Reading a nanobody interface with an ArsR family regulator

The nanobody covers a patch of a bacterial ArsR family transcriptional regulator where loops, strands and helices meet. The loops offer prolines, a leucine and aromatic rings, while the strands and helices add polar and charged side chains.

Target sequence: MNQAHAAEVFRALSVPNRMHILMLLKAKGPLPVKTIAETLELTSPAVSQHLKVLRQAGLVQAERQGYFVPYAVDDHALSDCCGMLVHMCAHPGHHGKTSECACKTEAERLFHRRERLLSELHRIETELEAFREQGE

Starting nanobody: QVQLVESGGGLVQAGGSLRLSCAASGITSSIFNMGWYRQAPGKERELVAGIFVFVDDTYYADSVKGRFTISRDNAKNTVYLQMNSLKPEDTAVYYCAAKTYSGGYREYWGQGTQVTVSS

Predicted structure:
């Protein structure tokens, strides 16, 4: 995921109701707009607009399934976003390890559930130093 | 990778009741929707009722609202269709369907069970 795309994803997640929609779909599987709206006590037009933003960011996908259009979380896109965040938090700054990300606990929890995330990459600090040099 | 088996069809007089069952087996954890559809001779298959299984949200075709009720077992592998106040126009083959999502959408169908409502 490049930085421009990551910024779009974070912008999509910057609104509480969009976070609530994403969490609902993750927990309860694919749902149509009407069901999301009823569950979160939002209007269907508001939910539709939020889902448009989430879909444009690649965080959800939708495909007509006969009599309804369910929206589903794109788990790969969400995992990629989590990976970028963990990378930024784990990356030692120019000043060594003095800059510790305040969001570390949140990122670790998201991280913890994704076995494919960074496997053992993150704990290999020498590898991160190699990546830091890459900025080149 | 999902198999569906319907049961409970048969012959019934108008005004009578039947209860259909659909048991799902195989890899059922990705099922997010189950539903009943029907096809009368010479007609297209149409929705009867459906349920979003993780939130128990149900929906019905207008022609059966108030007469039919879809429900699910607590074990979540079986759905039922309670059909009351049956009419001759409800005569059809009734199919159970399951929709799954695991990185993509897939759809599974049972073989169908005949419901015949005599006048």
């Amino acid at each position: 995921m490049n930085q421009a795309h990551a910024a779009e994803v974070f912008r999509a997640l910057s609104v509480p109701n969009r976070m609530h929609i994403l969490m609902l779909l993750k927990a309860k599987g694919p749902l149509p707009v009407k069901t999301i709206a009823e569950t979160l006590e939002l209007t269907s037009p508001a939910v539709s607009q939020h889902l448009k933003v989430l879909r444009q960011a690649g965080l959800v996908q939708a495909e007509r399934q006969g009599y309804f259009v369910p929206y589903a979380v794109d788990d790969h896109a969400l995992s990629d976003c989590c990976g970028m965040l963990v990378h930024m938090c784990a990356h030692p700054g120019h000043h060594g390890k003095t800059s510790e990300c305040a969001c570390k606990t949140e990122a670790e929890r998201l991280f913890h559930r994704r076995e494919r995330l960074l496997s053992e990459l993150h704990r290999i600090e020498t590898e991160l130093e190699a990546f830091r040099e890459q900025g080149e | 990778q999902v198999q569906l088996v319907e049961s409970g069809g048969g012959l019934v007089q108008a005004g009578g009741s039947l209860r259909l069952s659909c048991a799902a087996s195989g890899i059922t954890s990705s099922i997010f929707n189950m539903g009943w559809y029907r096809q009368a001779p010479g007609k297209e298959r149409e929705l009867v009722a459906g349920i979003f299984v993780f939130v128990d949200d149900t929906y019905y075709a207008d022609s059966v609202k108030g007469r039919f009720t879809i429900s699910r077992d607590n074990a979540k592998n079986t759905v039922y269709l309670q059909m009351n106040s049956l009419k001759p126009e409800d005569t059809a083959v009734y199919y159970c369907a399951a929709k799954t999502y695991s990185g993509g959408y897939r759809e599974y169908w049972g073989q169908g069970t005949q419901v015949t409502v005599s006048s």

All structures and outcomes here are computational predictions, and none comes from experiment. Residues are numbered sequentially along each chain, without an antibody numbering scheme. Each design is built from and compared with the parent sequence, the best one so far.

1. What happens with Phe52Asp/Tyr105Ser, in the binder's CDR2 and CDR3 loops? Predicted binding is far weaker. In the parent sequence, Phe52 rests against target Leu31, Pro32 and Phe68. Binder Tyr105 covers target Pro30, Glu63, Gln65 and Pro70, and hydrogen-bonds to the Pro70 backbone. The design has no reliable pose, plausibly because small polar groups cannot replace these rings, though neither substitution can be blamed alone.

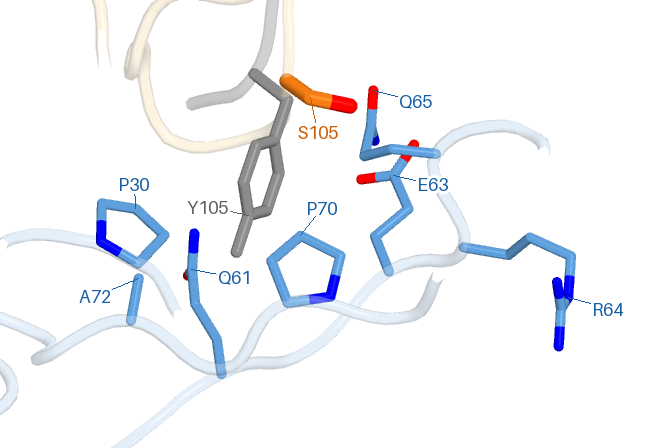
Tyr105Ser is laid onto the parent's pose near target Pro30, Glu63, Gln65 and Pro70, with the old side chain gray, the new one orange and target residues blue. The close-ups each come from a single predicted structure, whose polar contacts are dashed; the description keeps to bonds found in a majority of the models.

2. How does Asp57Leu/Tyr101Ile fare? It underperforms badly in silico. CDR2's Asp57 hydrogen-bonds to target Thr35, despite the like charge of nearby Glu38. CDR3's Tyr101 lies against target Pro30, Gln61 and Ala72, hydrogen-bonding to Gln61 and the Val73 backbone. Aliphatic side chains cannot make those bonds, which may be why this design cannot be placed with confidence.

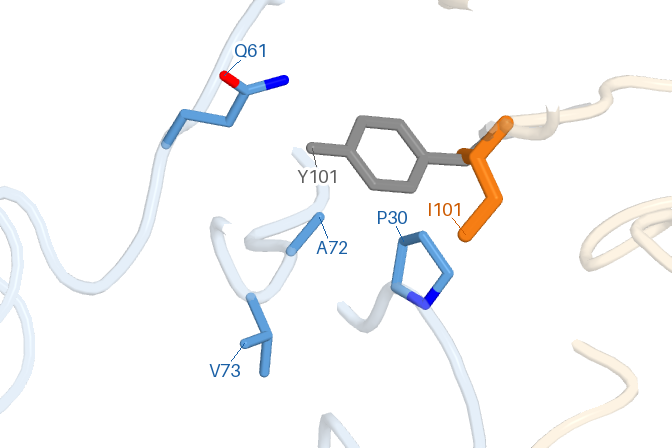
Tyr101Ile is laid onto the parent's pose beside target Pro30, Gln61, Ala72 and Val73.

3. What about Phe32Tyr/Tyr105Leu? Predicted binding is much weaker. Phe32, in CDR1, originally touches target Pro30 and Pro70. The pair adds a hydroxyl there and removes the ring at binder position 105, but no dependable pose emerges to suggest which change matters.

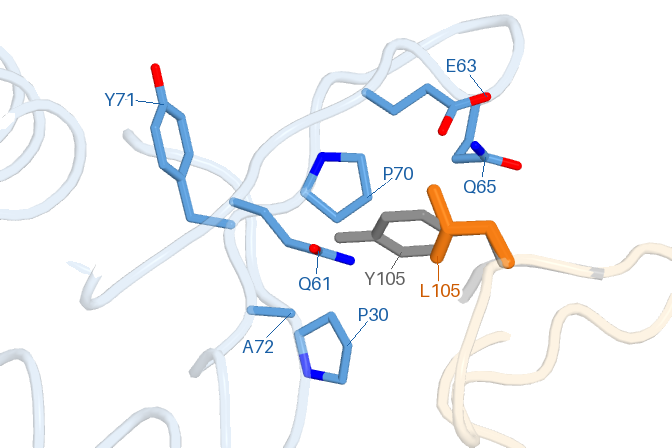
Tyr105Leu is overlaid on the parent's pose near target Pro30, Glu63, Gln65 and Pro70.

4. What does Val55Ile do in CDR2? The design underperforms in silico by a wide margin. The valine sits against target Lys28 and Leu31, whereas the isoleucine version finds no convincing placement. An extra methylene might crowd a snug spot, but the contacts do not establish that.

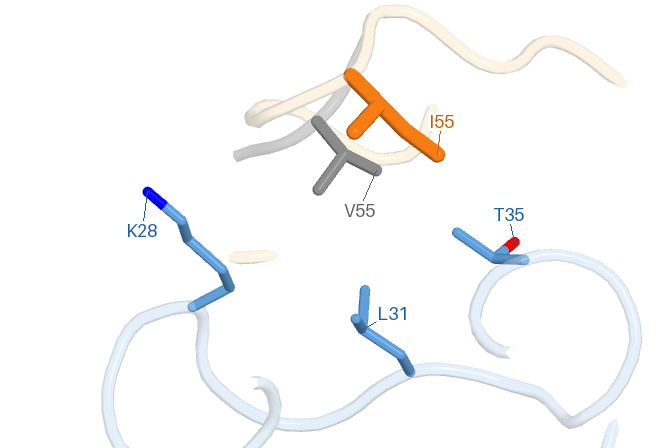
Val55Ile appears with target Lys28, Leu31 and Thr35.

5. And Gly104Phe, in CDR3? Predicted binding is stronger, and this design becomes the parent sequence. Neither residue touches the target steadily. Elsewhere, binder Phe32 and Tyr101 stop packing against target Pro70 and Gln61, respectively, and binder Tyr105 loses its hydrogen bond. The contacts therefore do not explain the gain, although replacing a flexible glycine might restrict the loop's shape.

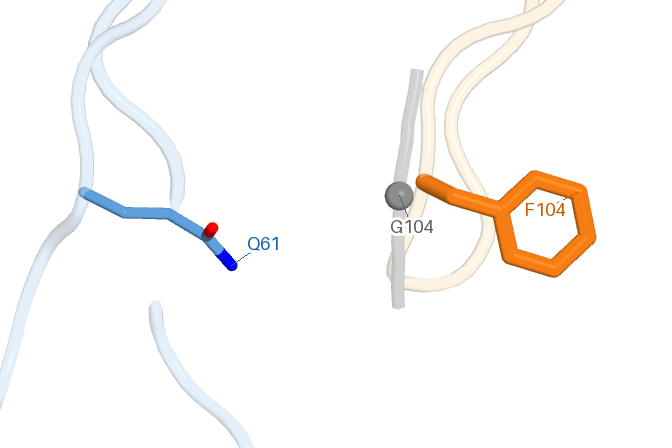
Gly104Phe is shown with target Gln61.

6. Where does Lys99Tyr, also in CDR3, lead? It outperforms the parent sequence in silico and is carried forward. Both side chains meet target Gln65 and Phe68, but a ring may suit the phenylalanine better than a flexible, charged chain does. The contacts lost in the previous design return, while binder Tyr59 leaves target Phe68.

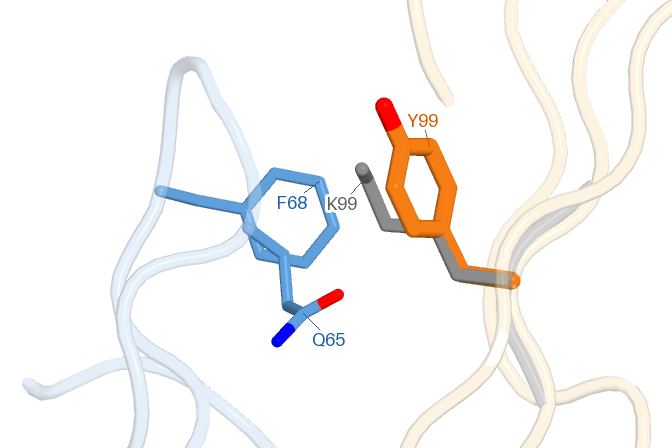
Lys99Tyr appears beside target Gln65 and Phe68, with the old binder laid onto the new pose.

7. What follows from Phe52Glu? Far weaker binding is predicted. Glutamate keeps contact with target Pro32 and hydrogen-bonds to Thr35, but gives up Leu31 and Phe68. The binder shifts: its Phe54 reaches target Leu24 and Leu31, its Val55 disengages, and its Asp57 loses the bond to target Thr35. The new contacts apparently cannot repay the lost aromatic packing.

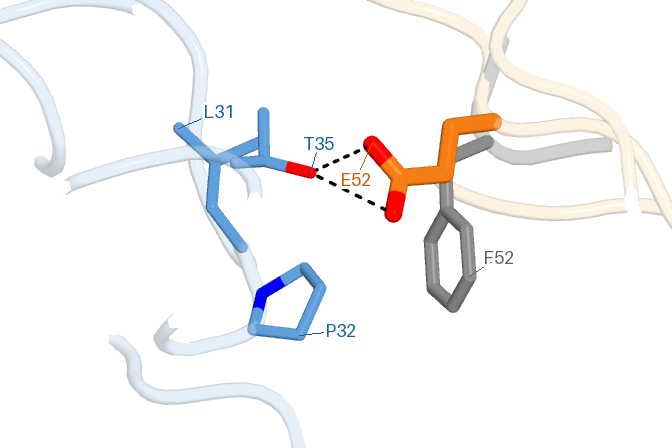
Phe52Glu appears near target Leu31, Pro32 and Thr35, with the old binder laid onto the new pose.

8. How does Ile27Val/Gly103Trp compare? In silico, it underperforms heavily. Position 27, in CDR1, makes no lasting target contact with either side chain. CDR3's Gly103 only grazes target Gln61, whereas tryptophan reaches His76 and Glu120, and binder Tyr101 loses its bond to target Val73. The bulky ring may disturb CDR3, though its effect is not isolated.

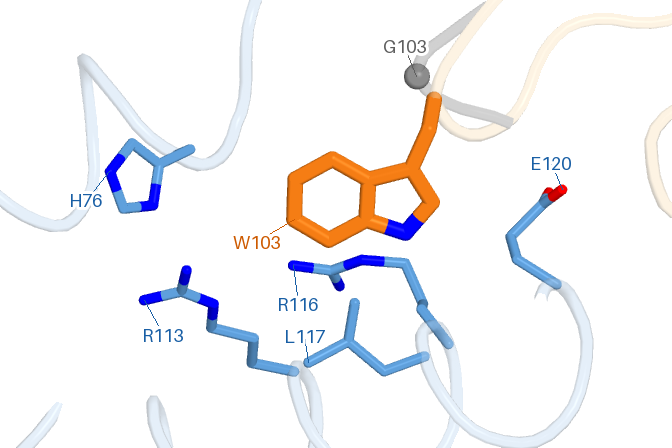
Gly103Trp appears near target His76 and Glu120, with the old binder laid onto the new pose.

9. What does Phe52Asp do on its own? Predicted binding is far weaker, and no trustworthy pose results. This substitution is thus damaging even with binder Tyr105 intact, probably because a short carboxylate is a poor partner for the nonpolar target residues Leu31, Pro32 and Phe68.

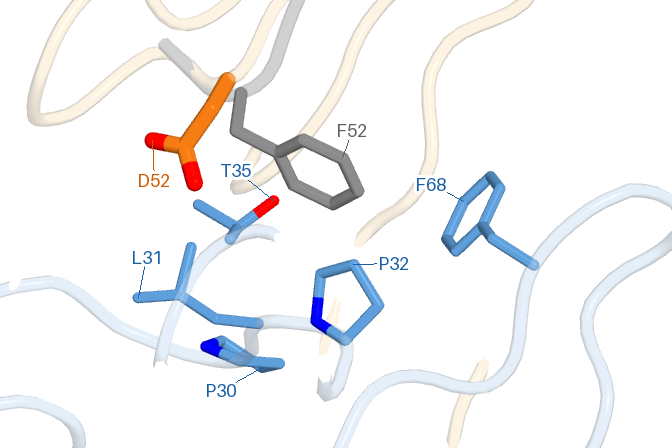
Phe52Asp is laid onto the parent's pose beside target Leu31, Pro32 and Phe68.

10. And a nonpolar substitution there, Phe52Ile? It greatly underperforms in silico. Isoleucine retains target Pro32 but misses Leu31 and Phe68. Binder Tyr99 also loses target Phe68, although binder Tyr59 gains contact with it and with Tyr67. Hydrophobicity alone seems insufficient, and all the replacements at position 52 point to a need for the broad, flat ring.

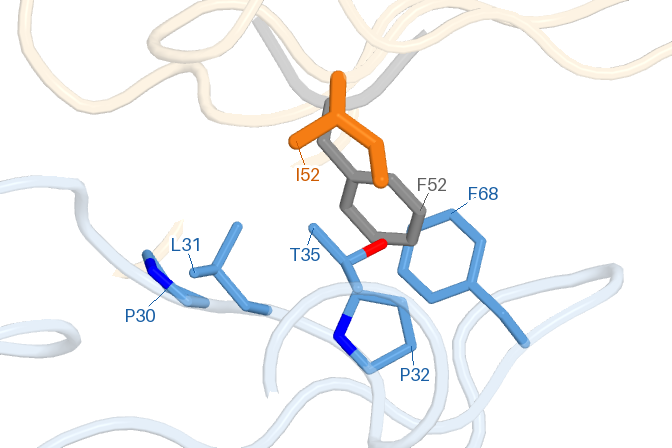
Phe52Ile is shown with target Leu31, Pro32 and Phe68.

11. What comes of Phe32Tyr/Tyr105Phe? Stronger predicted binding makes this the new parent sequence. Binder Tyr32 keeps the contacts that phenylalanine has in the preceding parent, with target Pro30, Phe68 and Pro70. Binder Phe105 gives up the hydrogen bond and target Gln65, but holds Pro30, Glu63 and Pro70 and adds Gln61, Ala62 and Ala72. That broader packing may explain the gain, though neither substitution is tested alone. Leucine now looks the likelier culprit in design 3, allowing for its different parent.

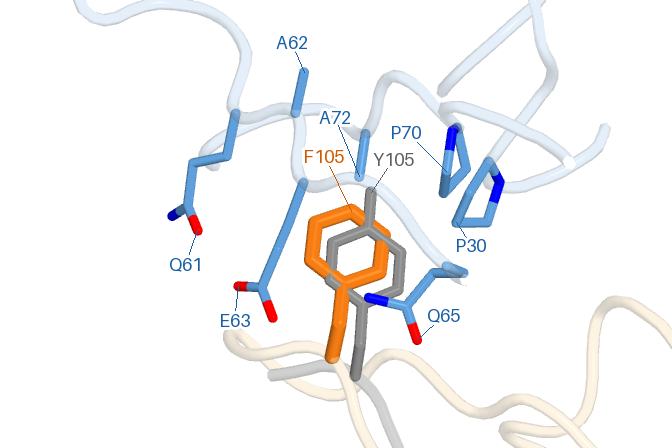
Tyr105Phe is shown among target Pro30, Gln61, Ala62, Glu63, Gln65, Pro70 and Ala72.

12. What is the effect of Glu107Gln, in CDR3? Predicted binding is essentially unchanged, so the parent sequence stays. Either side chain merely brushes target Gln65, suggesting that charge matters little at this edge of the interface.

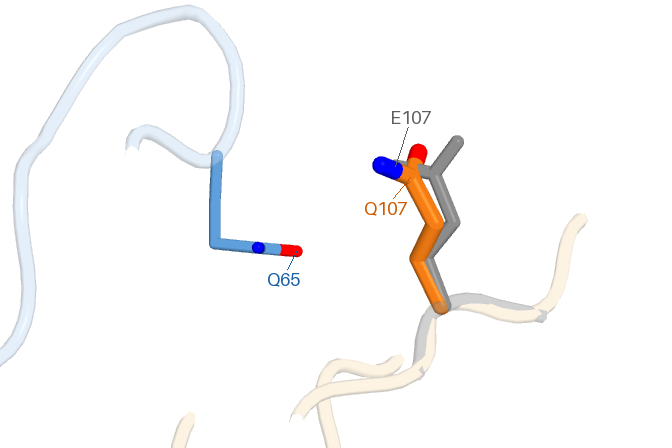
Glu107Gln appears with target Gln65.

13. How about Val55Trp/Tyr99Met? This design underperforms severely in silico. Tryptophan keeps target Lys28 but trades Leu31 for Leu24 and Thr39, while methionine loses Phe68 and scarcely reaches Gln65. The pose moves, and binder Asp57 stops packing against target Thr35. The added bulk, the missing ring at position 99, or both could be responsible.

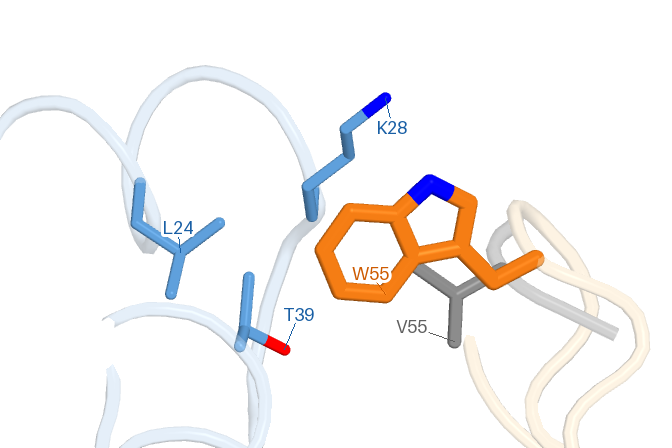
Val55Trp appears near target Leu24, Lys28 and Thr39, with the old binder laid onto the new pose.

14. What happens with Tyr101Ile alone? Predicted binding is weaker. Isoleucine still touches target Pro30, but loses the packing against Gln61 and Ala72 and the hydrogen bonds to Gln61 and Val73. Tyrosine's reach and its hydroxyl probably both contribute.

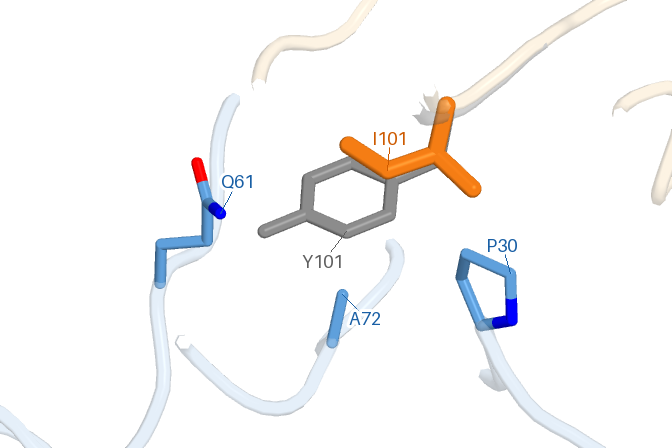
Tyr101Ile appears beside target Pro30, Gln61 and Ala72, with the old binder laid onto the new pose.

15. Where does Phe105Ser leave the binder? Its predicted binding is much weaker. Serine hydrogen-bonds to target Gln65, and binder Tyr59 regains target Phe68, but all the ring's packing disappears. This part of the target appears to reward coverage more than a small polar contact.

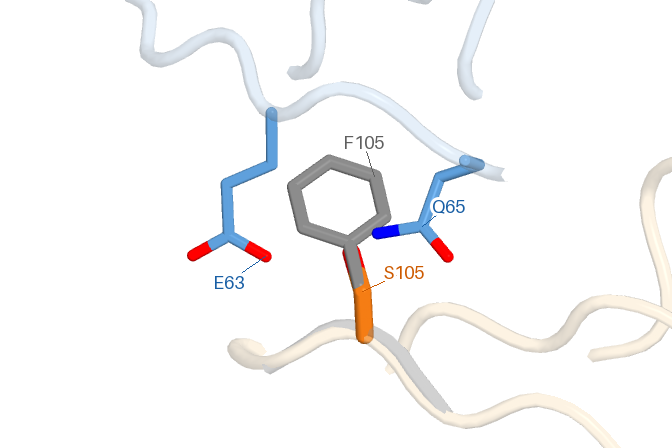
Phe105Ser appears near target Glu63 and Gln65, with the old binder laid onto the new pose.

16. What does Tyr32Glu bring? It underperforms sharply in silico, and its pose is uncertain. The tyrosine lies against target Pro30, Phe68 and Pro70, which presumably offer a carboxylate little compensation for shedding water.

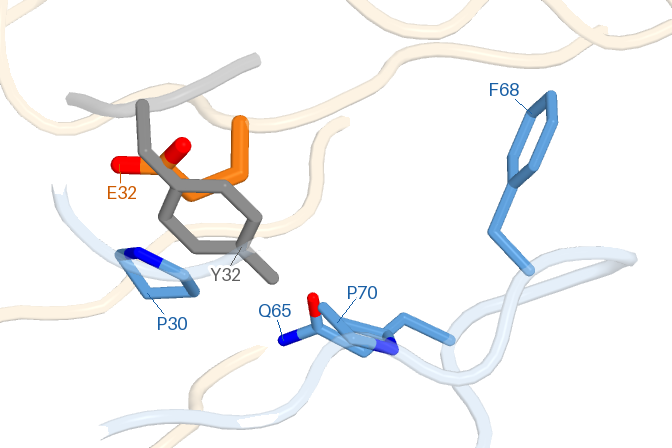
Tyr32Glu is shown with target Pro30, Gln65, Phe68 and Pro70.

The best overall is design 11, which carries Phe32Tyr/Lys99Tyr/Gly104Phe/Tyr105Phe. It far outperforms the starting nanobody in silico, and its interface is confidently predicted.

Final sequence: QVQLVESGGGLVQAGGSLRLSCAASGITSSIYNMGWYRQAPGKERELVAGIFVFVDDTYYADSVKGRFTISRDNAKNTVYLQMNSLKPEDTAVYYCAAYTYSGFFREYWGQGTQVTVSS

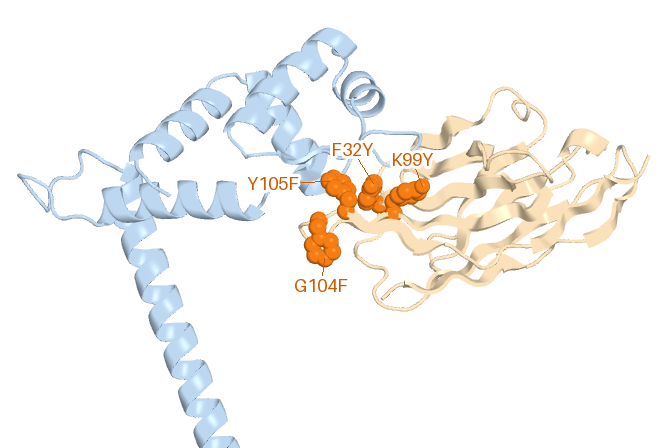
The whole final complex shows the target in pale blue and the binder in pale orange, with side chains that differ from the start as orange spheres.

So what does this target want from a binder? The predictions favor aromatic rings over its nonpolar loop residues: binder Phe52 on target Leu31, Pro32 and Phe68; binder Tyr32 and Phe105 on target Pro30 and Pro70; and binder Tyr99 on target Phe68. They also favor tyrosine at binder position 101, where it both packs and hydrogen-bonds, a compact valine at 55, and phenylalanine at 104, despite its lack of steady contact. Binder Asp57 bonds to target Thr35, and framework residues Tyr37, Arg45 and Leu47 hold target Tyr67, though none of these is tested alone.

The predictions argue against replacing the interface rings with acidic, small or aliphatic side chains, even when a new hydrogen bond forms. They also disfavor extra bulk at binder position 55 and, less certainly, at 103.